# Fitting an antibody Fv to a phage gp6-like head-tail connector protein

The binder covers a largely helical surface of its target, a phage gp6-like head-tail connector protein. Leucines and aromatic rings lie there among threonines and asparagines, with loops adding charged side chains. The binder is an antibody Fv with a heavy chain (HC) and a light chain (LC), each numbered sequentially. Residues without a chain label belong to the target.

Target: MGLLETVKKSLLIPLSENYADDELNNHILACKNLLITTGIKPEVANSHPIAHSLVVIYCKTFFGFKSDGSVKELPKSFEMLLNQLALSSGDSYVSE

Starting design: VH: QVQLQQSGPRLVRPSQTLSLTCAISGDSITSFGITWSWIRQSPSRGLEWLGRTFKSRRWRNEYAVSVKSRITVNPDTSRNQFTLQLNSVTPEDTALYYCARDNIARRVGAFDYWGQGTLVTVSS VL: QSALTQPASVSGSPGQSITISCTGTSSDVGFFNAVTWYQQHPDKAPKVLLYYVNKRPSGVSSRFSGSKSGNTASLTISGLQAEDQADYHCSSLYDDGRVVFGGGTKLTVL

The two are predicted to dock like this:
């Protein structure tokens, strides 16, 4: 089952309904960008079950919300789970 | 509300180290989902991202390949600031230097706040 | 690592539409939807016009629109006005999260 289908199920959107697909795909990519930028290896960000959970949380946080400068914030559990992913999979770094 | 205030010398001699500081107000250098970058601009090369520092589980740095062997970006949490050090400069490093913020939790790659800019000349 | 490719200059008359291209590779522009466009007037820092290819921040005119196809992103300015005369920059992310800018485009309003 792909990430889009997983996200749609978590939002109770029938898989046959496509009205949200463009917005959700943008959020999926935005979350992957966030994971990679914060040091998660690309292959981990794309396939690891914890990365998929982070994508679902991200989409549930921001779906249906217009970007206008006001902020809906990721829950603390997102930061904690991201830290767990980093510890279990090894971070991607270039700083040293 | 967020402000980035730059400081540092504007004239540097070849082979020396270029050092700049960016002080942050209205935000914390440790904020989750925020990266802190140095970007420079010259007529011949346009805008050029140099590198960044950010706090994830621990401090991380990433640098552009073109300067990776010469650059260091360091956070200073006690002063809420970060620095650029660029070693072994040549006249080709003459540029307008900016620090900038990217809120990667919401809009990755969009630098929403910039310092005032520091024109650094590398000349003998 | 090469800058993204933008035309060095474009021009148009008031009221016309113009388009500025930003071409990269499948490892940057073609990999994520993290394309940002900046407007820069003389002696000022760049200002975000569009992010995520086509999203406008508050206060940016609807005359600015964006699109992406494959490895090329485009900024379109409709109803060109004198104050649109500026430098325009694109940026993207590499697939490893590092940032890359285009070479910049000088827009002249005739």
């Amino acid at each position: 089952m792909g990430l889009l289908e997983t996200v749609k199920k978590s939002l109770l959107i029938p898989l046959s309904e496509n009205y949200a697909d463009d917005e959700l795909n943008n959020h999926i990519l935005a979350c992957k960008n966030l994971l990679i930028t914060t040091g998660i290896k690309p292959e981990v960000a794309n396939s690891h079950p914890i990365a998929h959970s982070l994508v679902v949380i991200y989409c549930k946080t921001f779906f249906g919300f217009k970007s206008d400068g006001s902020v809906k914030e990721l829950p603390k559990s997102f930061e904690m789970l991201l830290n767990q992913l980093a510890l279990s999979s090894g971070d991607s770094y270039v700083s040293e | 509300q967020v402000q980035l205030q730059q400081s540092g010398p504007r004239l540097v001699r070849p082979s020396q180290t270029l050092s700049l500081t960016c002080a942050i107000s209205g935000d914390s250098i440790t904020s989750f989902g925020i990266t802190w970058s140095w970007i420079r601009q010259s007529p011949s090369r346009g805008l050029e991202w140099l590198g960044r520092t950010f706090k994830s589980r621990r401090w991380r740095n990433e640098y552009a390949v073109s300067v990776k062997s010469r650059i260091t970006v360091n956070p200073d949490t006690s002063r809420n600031q970060f620095t650029l050090q660029l070693n072994s400069v040549t006249p080709e490093d003459t540029a307008l230097y900016y620090c900038a913020r990217d809120n990667i939790a919401r809009r990755v790659g969009a630098f929403d706040y910039w310092g005032q800019g520091t024109l650094v000349t590398v000349s003998s | 690592q090469s800058a993204l490719t933008q035309p060095a200059s474009v021009s148009g008359s008031p009221g016309q539409s113009i388009t500025i291209s930003c071409t990269g590779t499948s490892s940057d522009v073609g990999f994520f939807n993290a394309v940002t466009w900046y407007q820069q007037h003389p002696d000022k820092a760049p200002k975000v016009l569009l992010y995520y290819v086509n999203k406008r921040p508050s206060g940016v005119s609807s005359r600015f629109s964006g699109s992406k196809s494959g490895n090329t992103a485009s900024l379109t300015i409709s109803g060109l006005q004198a104050e649109d005369q500026a430098d325009y920059h694109c940026s993207s992310l590499y697939d490893d999260g590092r940032v890359v800018f285009g070479g910049g485009t000088k827009l002249t309003v005739l």

All structures and outcomes here are predictions, with no measured affinities behind them. Each step mutates the template, the best design so far, and is judged against it.

## Step 1: HC F54Q

HC Phe54, in CDR-H2, rests against the target's Thr37 and Thr38. What does glutamine do there?

The mutation is expected to help and joins the template. Glutamine only grazes the threonines, so added contact does not explain the gain. This partly polar patch may prefer a flexible amide to a ring.

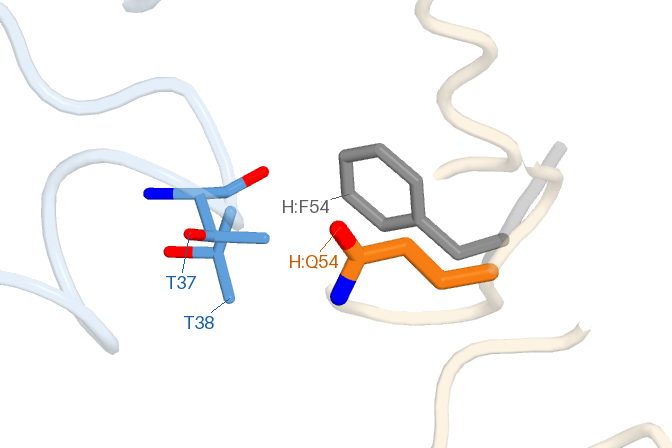
HC F54Q beside Thr37 and Thr38, with the old side chain gray, the new one orange and target residues blue. These views use one predicted model apiece and draw its polar contacts as dashes; the text counts only contacts that most of the models share.

## Step 2: HC R60K and LC Y52N

HC Arg60, in CDR-H2, hydrogen-bonds to the Thr37 backbone and lies against Thr38 and Gly39. LC Tyr52, in CDR-L2, covers Ala30. How do lysine and asparagine compare?

The pair gives a predicted loss, and the complex cannot be modelled with confidence. Lysine may miss arginine's hydrogen bond, or asparagine may leave Ala30 uncovered; their effects cannot be separated.

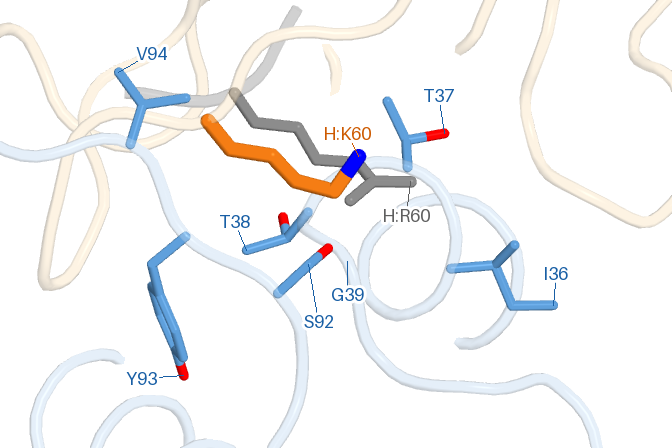
HC R60K with target residues Ile36 to Gly39 and Ser92 to Val94.

## Step 3: HC R52S

HC Arg52, in CDR-H2, only brushes Thr37. What follows from shortening it to serine?

A large loss is predicted, with no reliable placement of the binder. So light a contact does not explain this. The arginine may support the shape of the neighbouring loops.

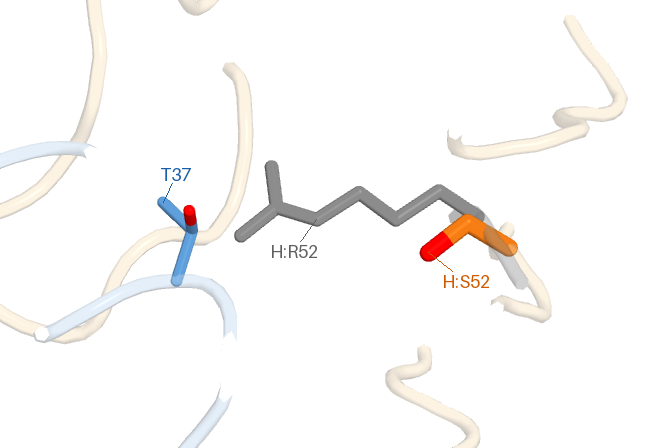
HC R52S beside the target's Thr37.

## Step 4: HC N61H and HC A105D

HC Asn61, in CDR-H2, grazes Val94, while HC Ala105, in CDR-H3, lightly meets Leu34, Tyr58, Phe62 and Leu74. What if they become histidine and aspartate?

Together they are expected to hurt badly, and the binding geometry becomes uncertain. A negative charge among hydrophobic side chains is a plausible cause, though the histidine may contribute.

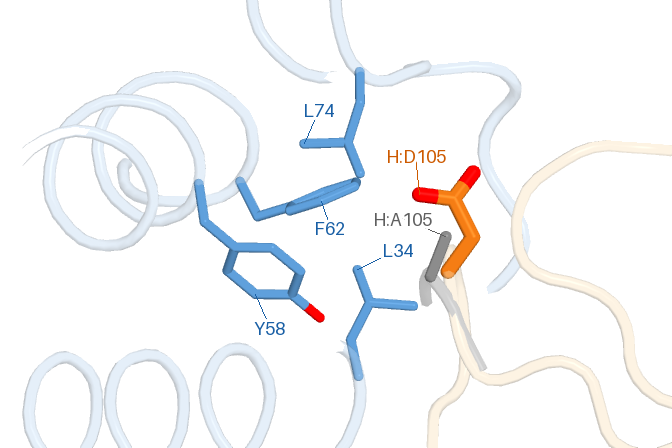
HC A105D among the target's Leu34, Tyr58, Phe62 and Leu74.

## Step 5: HC R52S and HC A105L

Serine again replaces HC Arg52 near Thr37, while leucine replaces HC Ala105 beside Leu34, Tyr58, Phe62 and Leu74. How does the combination fare?

The predicted loss is large, and no dependable complex emerges. HC R52S does this alone, so the step shows only that leucine does not rescue it.

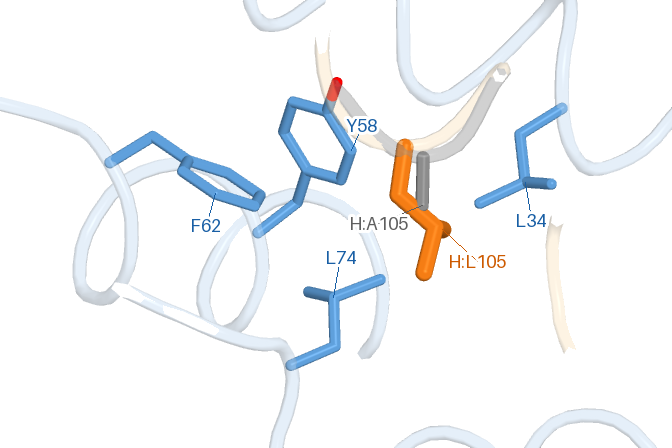
HC A105L overlaid on the template's pose, with Leu34, Tyr58, Phe62 and Leu74.

## Step 6: HC R60Y

HC Arg60 reaches across Thr38 and Gly39 and bonds to the Thr37 backbone. What happens with tyrosine in its place?

Tyrosine is expected to hurt greatly, leaving the binder's position unresolved. A rigid, neutral ring probably cannot reproduce arginine's reach and hydrogen bonding.

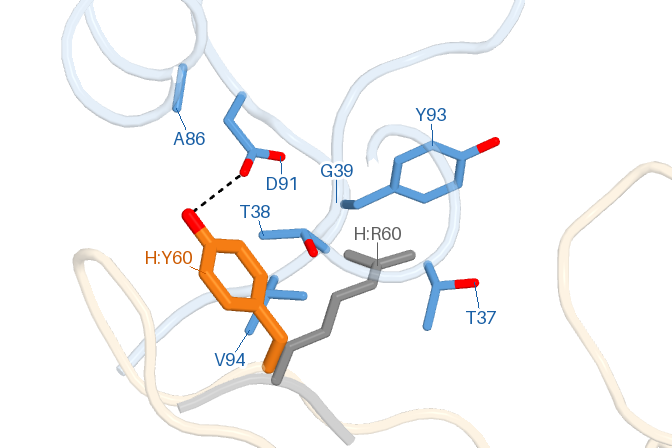
HC R60Y with target residues including Thr37, Thr38, Gly39 and Asp91.

## Step 7: HC F32K

HC Phe32, in CDR-H1, sits against Phe78, Glu79 and Leu82 on a target helix. How does lysine suit that spot?

It brings a large predicted loss and no trustworthy model of the interface. Lysine could in principle pair with Glu79, but covering Phe78 and Leu82 with a broad nonpolar face seems to matter more.

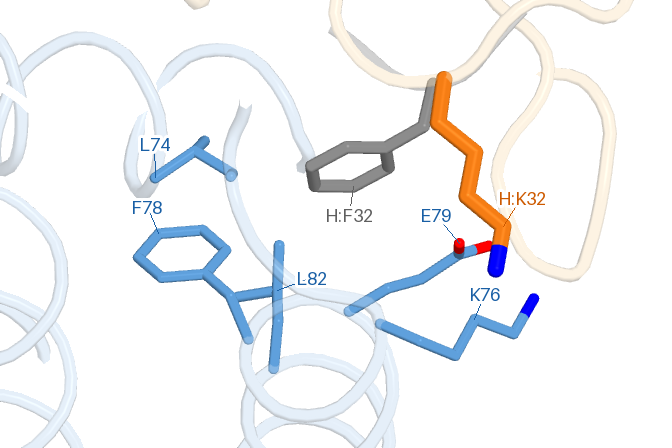
HC F32K overlaid on the template's pose, near Phe78, Glu79 and Leu82.

## Step 8: HC I104L

HC Ile104, in CDR-H3, leans on Thr37. What does its isomer leucine change?

The swap is expected to hurt. Leucine touches both Leu34 and Thr37, but HC Arg106 loses its hydrogen bond to the Lys72 backbone. Moving the side-chain branch may shift the loop, trading a distant interaction for a local one.

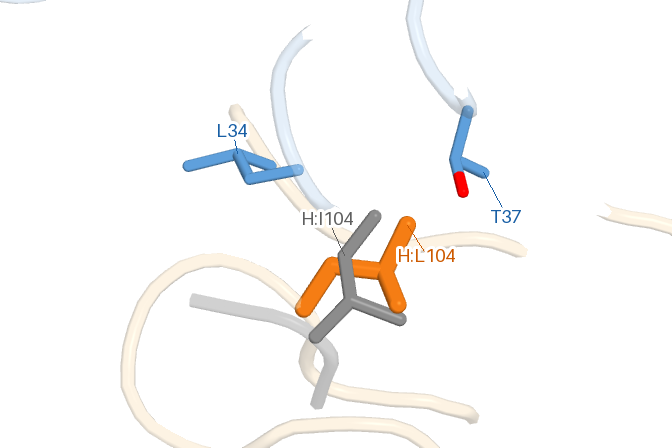
HC I104L beside the target's Leu34 and Thr37.

## Step 9: HC A105M and LC G97Y

HC Ala105 skims Leu34, Tyr58, Phe62 and Leu74, and LC Gly97, in CDR-L3, just reaches Thr37. What comes of methionine and tyrosine at these sites?

A large predicted loss follows, without a settled binding arrangement. Both mutations add bulk close to the target, and either could crowd the interface.

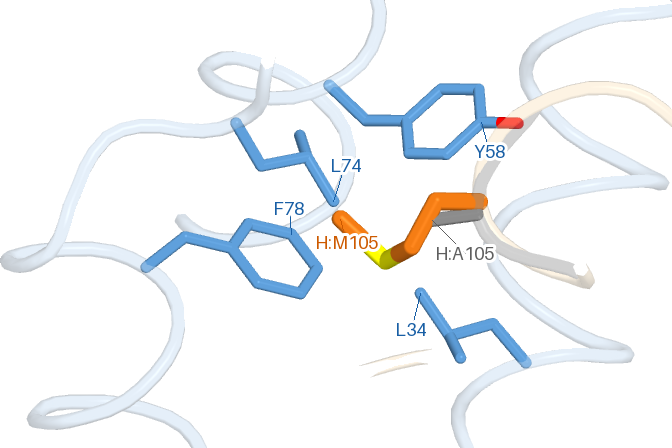
HC A105M overlaid on the template's pose, with Leu34, Tyr58, Leu74 and Phe78.

## Step 10: HC R60P and HC I104L

HC Arg60 bonds to the backbone of Thr37, the residue on which HC Ile104 rests. What if they become proline and leucine?

The pair is expected to hurt severely, and its contacts cannot be assigned reliably. Leucine alone costs less, so proline probably adds to the damage by removing arginine's contacts and constraining the backbone.

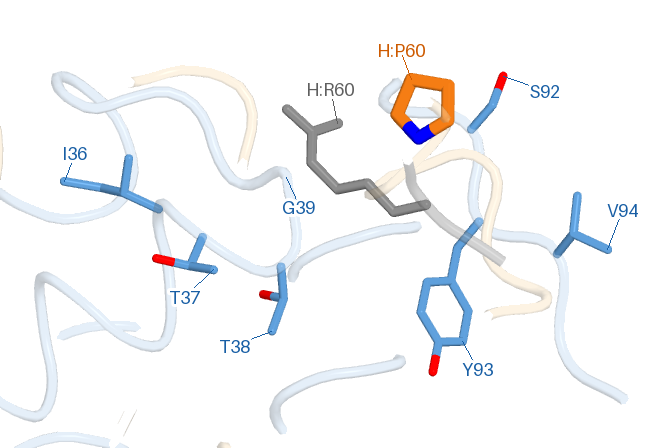
HC R60P with target residues Ile36 to Gly39 and Ser92 to Val94.

## Step 11: HC R57G

HC Arg57, in CDR-H2, lies along Asn83 and Leu87 and forms a salt bridge with Asp91. What happens when glycine replaces it?

The result is a predicted gain, and the template now carries HC F54Q and HC R57G. The glycine backbone hydrogen-bonds to Asn83, and HC Arg52 gains a bond to the Thr37 backbone, although LC Asn33 loses its bond to Asn26. Glycine may let the loop settle closer, outweighing the salt bridge.

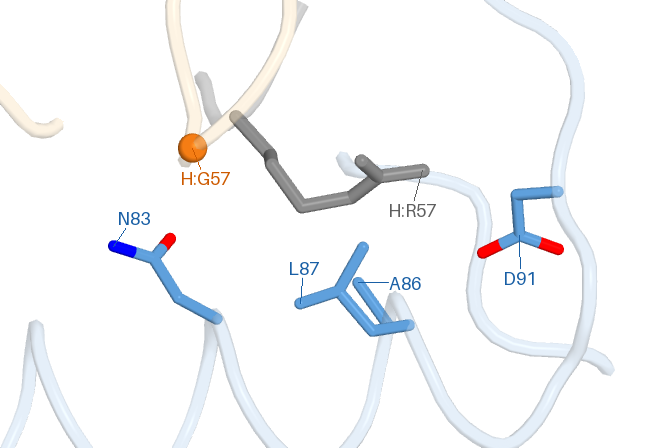
HC R57G with the target's Asn83, Ala86, Leu87 and Asp91.

## Step 12: HC R106E

HC Arg106, in CDR-H3, contacts Phe62 and bonds to the Lys72 backbone. What does reversing its charge do?

Predicted binding is about unchanged, and the template keeps arginine. Glutamate merely brushes Tyr58, while LC Phe31 picks up Pro42 and LC Phe32 picks up the target's Lys32. These contacts may offset the ones given up.

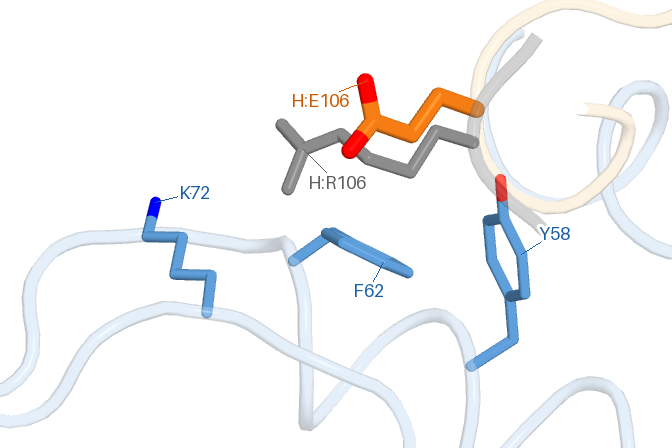
HC R106E with the target's Tyr58, Phe62 and Lys72.

## Step 13: HC F32V

HC Phe32 covers Phe78, Glu79 and Leu82. How does valine, another hydrophobic residue, compare?

Valine is expected to hurt greatly, and no convincing complex is modelled. Taken with the lysine result, this suggests that the site needs the ring's size and shape as well as its nonpolar character.

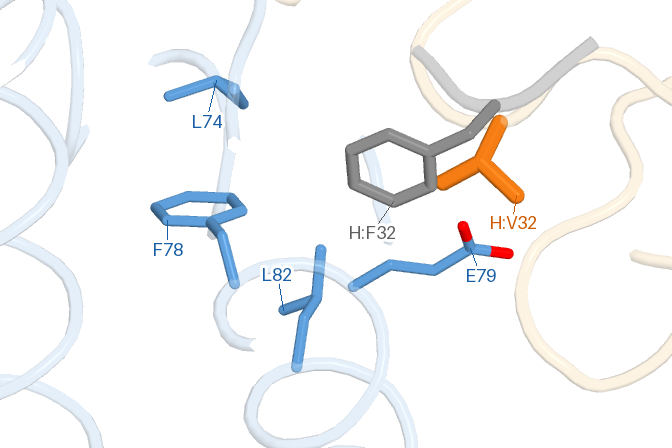
HC F32V overlaid on the template's pose, with Leu74, Phe78, Glu79 and Leu82.

## Step 14: HC Q54Y

HC Gln54 makes glancing contact with Thr37 and Thr38. What is the effect of tyrosine?

The predicted loss is large, with the binder's placement in doubt. Glutamine now outperforms both aromatic residues seen here, which suggests that a bulky ring fits poorly beside these threonines.

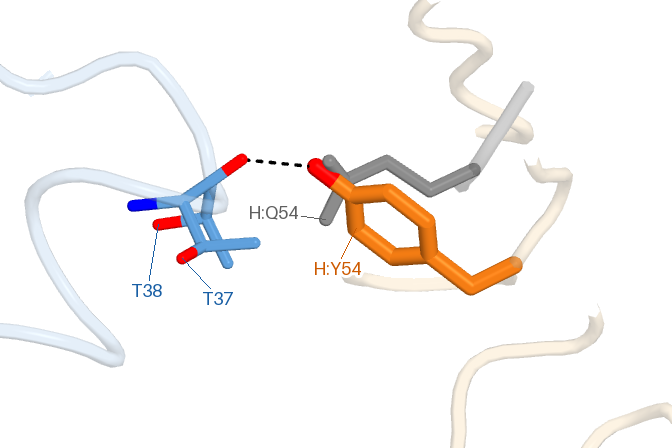
HC Q54Y beside the target's Thr37 and Thr38.

## Step 15: HC I104Y

In the current template, HC Ile104 nestles against Leu34 and Thr37. How does tyrosine fare there?

It is expected to hurt badly, and the interface is no longer well defined. Since leucine also falls short, the site probably favors isoleucine's compact shape, branched close to the backbone.

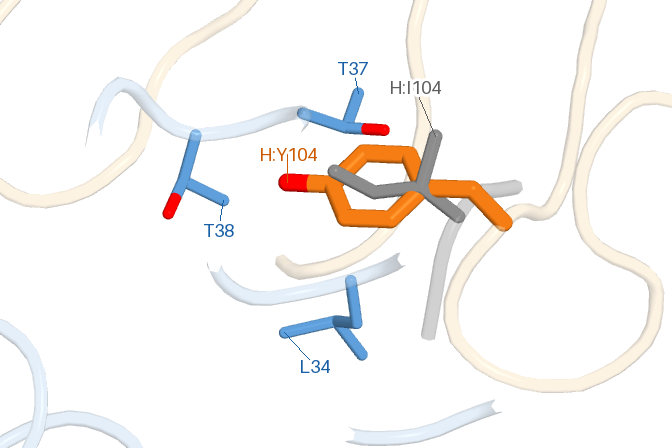
HC I104Y with the target's Leu34, Thr37 and Thr38.

## Step 16: LC N33T and LC L93K

LC Asn33, in CDR-L1, contacts Leu29, and LC Leu93, in CDR-L3, rests on the target's Asn33. What do threonine and lysine bring?

They bring a predicted loss. Threonine only grazes Leu29, and lysine skims the target's Asn33 and Thr37. HC Arg106 gains a backbone hydrogen bond to Tyr58 and LC Tyr52 reaches Asn26, but HC Val108 trades Leu34 for Ala30 and HC Arg52 loses its bond to Thr37. Either mutation may nudge the Fv into a poorer fit.

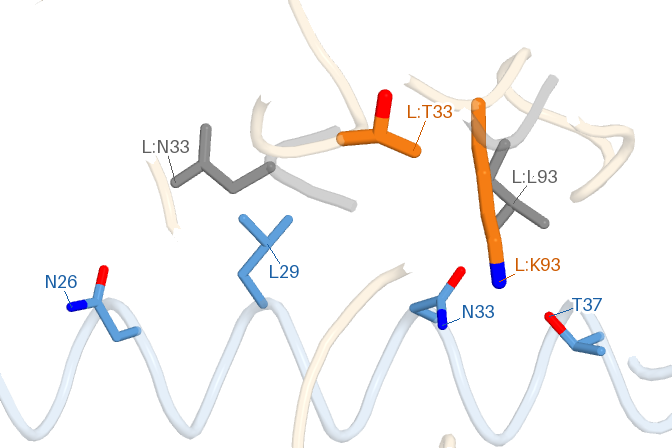
LC L93K and LC N33T with the target's Asn26, Leu29, Asn33 and Thr37.

## Step 17: HC N61L and LC G97K

HC Asn61 now has no consistent partner on the target, and LC Gly97 lightly meets Ile36 and Thr37. What if they become leucine and lysine?

The combination is expected to hurt. Leucine brushes Tyr93, Val94 and Ser95, and lysine grazes the target's Asn33 and Thr37. Meanwhile HC Val108 loses Leu34, and LC Phe32 loses the target's Asn33 and Ile36. Faint contacts seem to replace firmer ones, though neither mutation can be singled out.

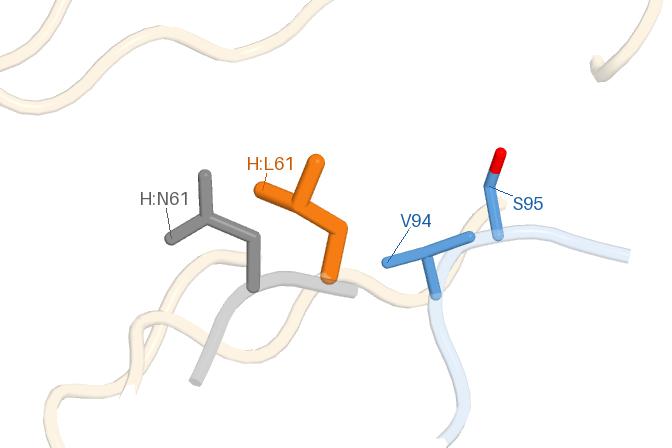
HC N61L beside the target's Val94 and Ser95.

## Step 18: HC S56V and LC N33G

HC Ser56, in CDR-H2, hydrogen-bonds to Asn83, and LC Asn33 lies against Leu29. How do valine and glycine compare?

The pair is expected to help, and both enter the template. Valine fits against Thr38 and Leu82, while glycine makes no lasting contact. HC Gln54 gains a bond to the Thr37 backbone, LC Phe31 reaches Pro42, and LC Phe32 meets the target's Lys32. The gain could come from valine's nonpolar packing, a more flexible CDR-L1, or both.

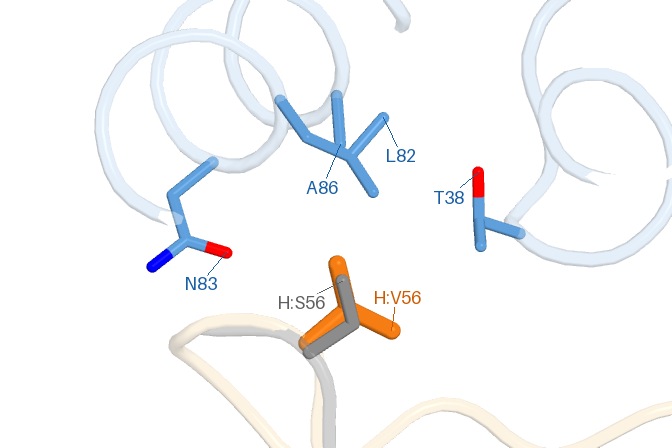
HC S56V with the target's Thr38, Leu82, Asn83 and Ala86.

## The resulting design and the target's preferences

The best design carries HC F54Q, HC S56V, HC R57G and LC N33G. It shows a large predicted gain over the start, and its interface is modelled with confidence.

Final design: VH: QVQLQQSGPRLVRPSQTLSLTCAISGDSITSFGITWSWIRQSPSRGLEWLGRTQKVGRWRNEYAVSVKSRITVNPDTSRNQFTLQLNSVTPEDTALYYCARDNIARRVGAFDYWGQGTLVTVSS VL: QSALTQPASVSGSPGQSITISCTGTSSDVGFFGAVTWYQQHPDKAPKVLLYYVNKRPSGVSSRFSGSKSGNTASLTISGLQAEDQADYHCSSLYDDGRVVFGGGTKLTVL

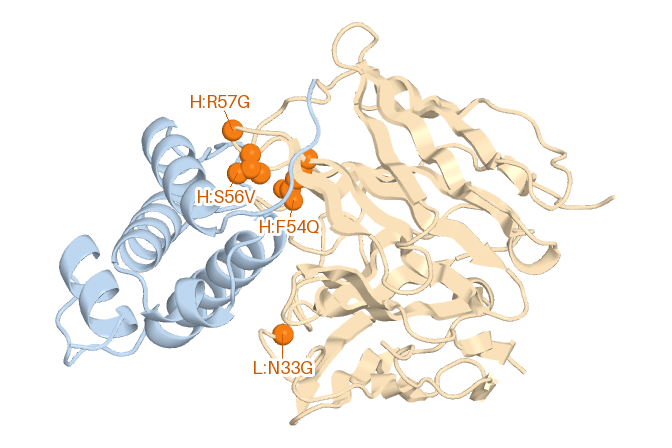
The whole final complex, with the target pale blue, the binder pale orange and side chains that differ from the start as orange spheres.

The predictions favor a CDR-H2 that hydrogen-bonds to the target's backbone, with HC Arg52 and HC Gln54 reaching Thr37, and HC Arg60 reaching Thr38 while also forming a salt bridge with Asp91. Between them, small residues suit the loop: glycine at HC 57, whose backbone bonds to Asn83, and valine at HC 56, although valine is tested only alongside LC N33G.

For the nonpolar patches, they favor an aromatic ring at HC 32 over Phe78 and Leu82, and isoleucine at HC 104 against Leu34 and Thr37. LC Phe31, LC Phe32, LC Tyr52 and LC Leu93 extend the coverage from Ala30 to Pro42. Keeping HC Ala105 and LC Gly97 small looks prudent, though that evidence comes only from paired mutations. HC 106 is more forgiving and accepts glutamate.

The changes predicted to weaken binding, and so best avoided, include replacing HC Arg52 or HC Arg60, putting a ring at HC 54, removing the ring at HC 32 and reshaping HC Ile104.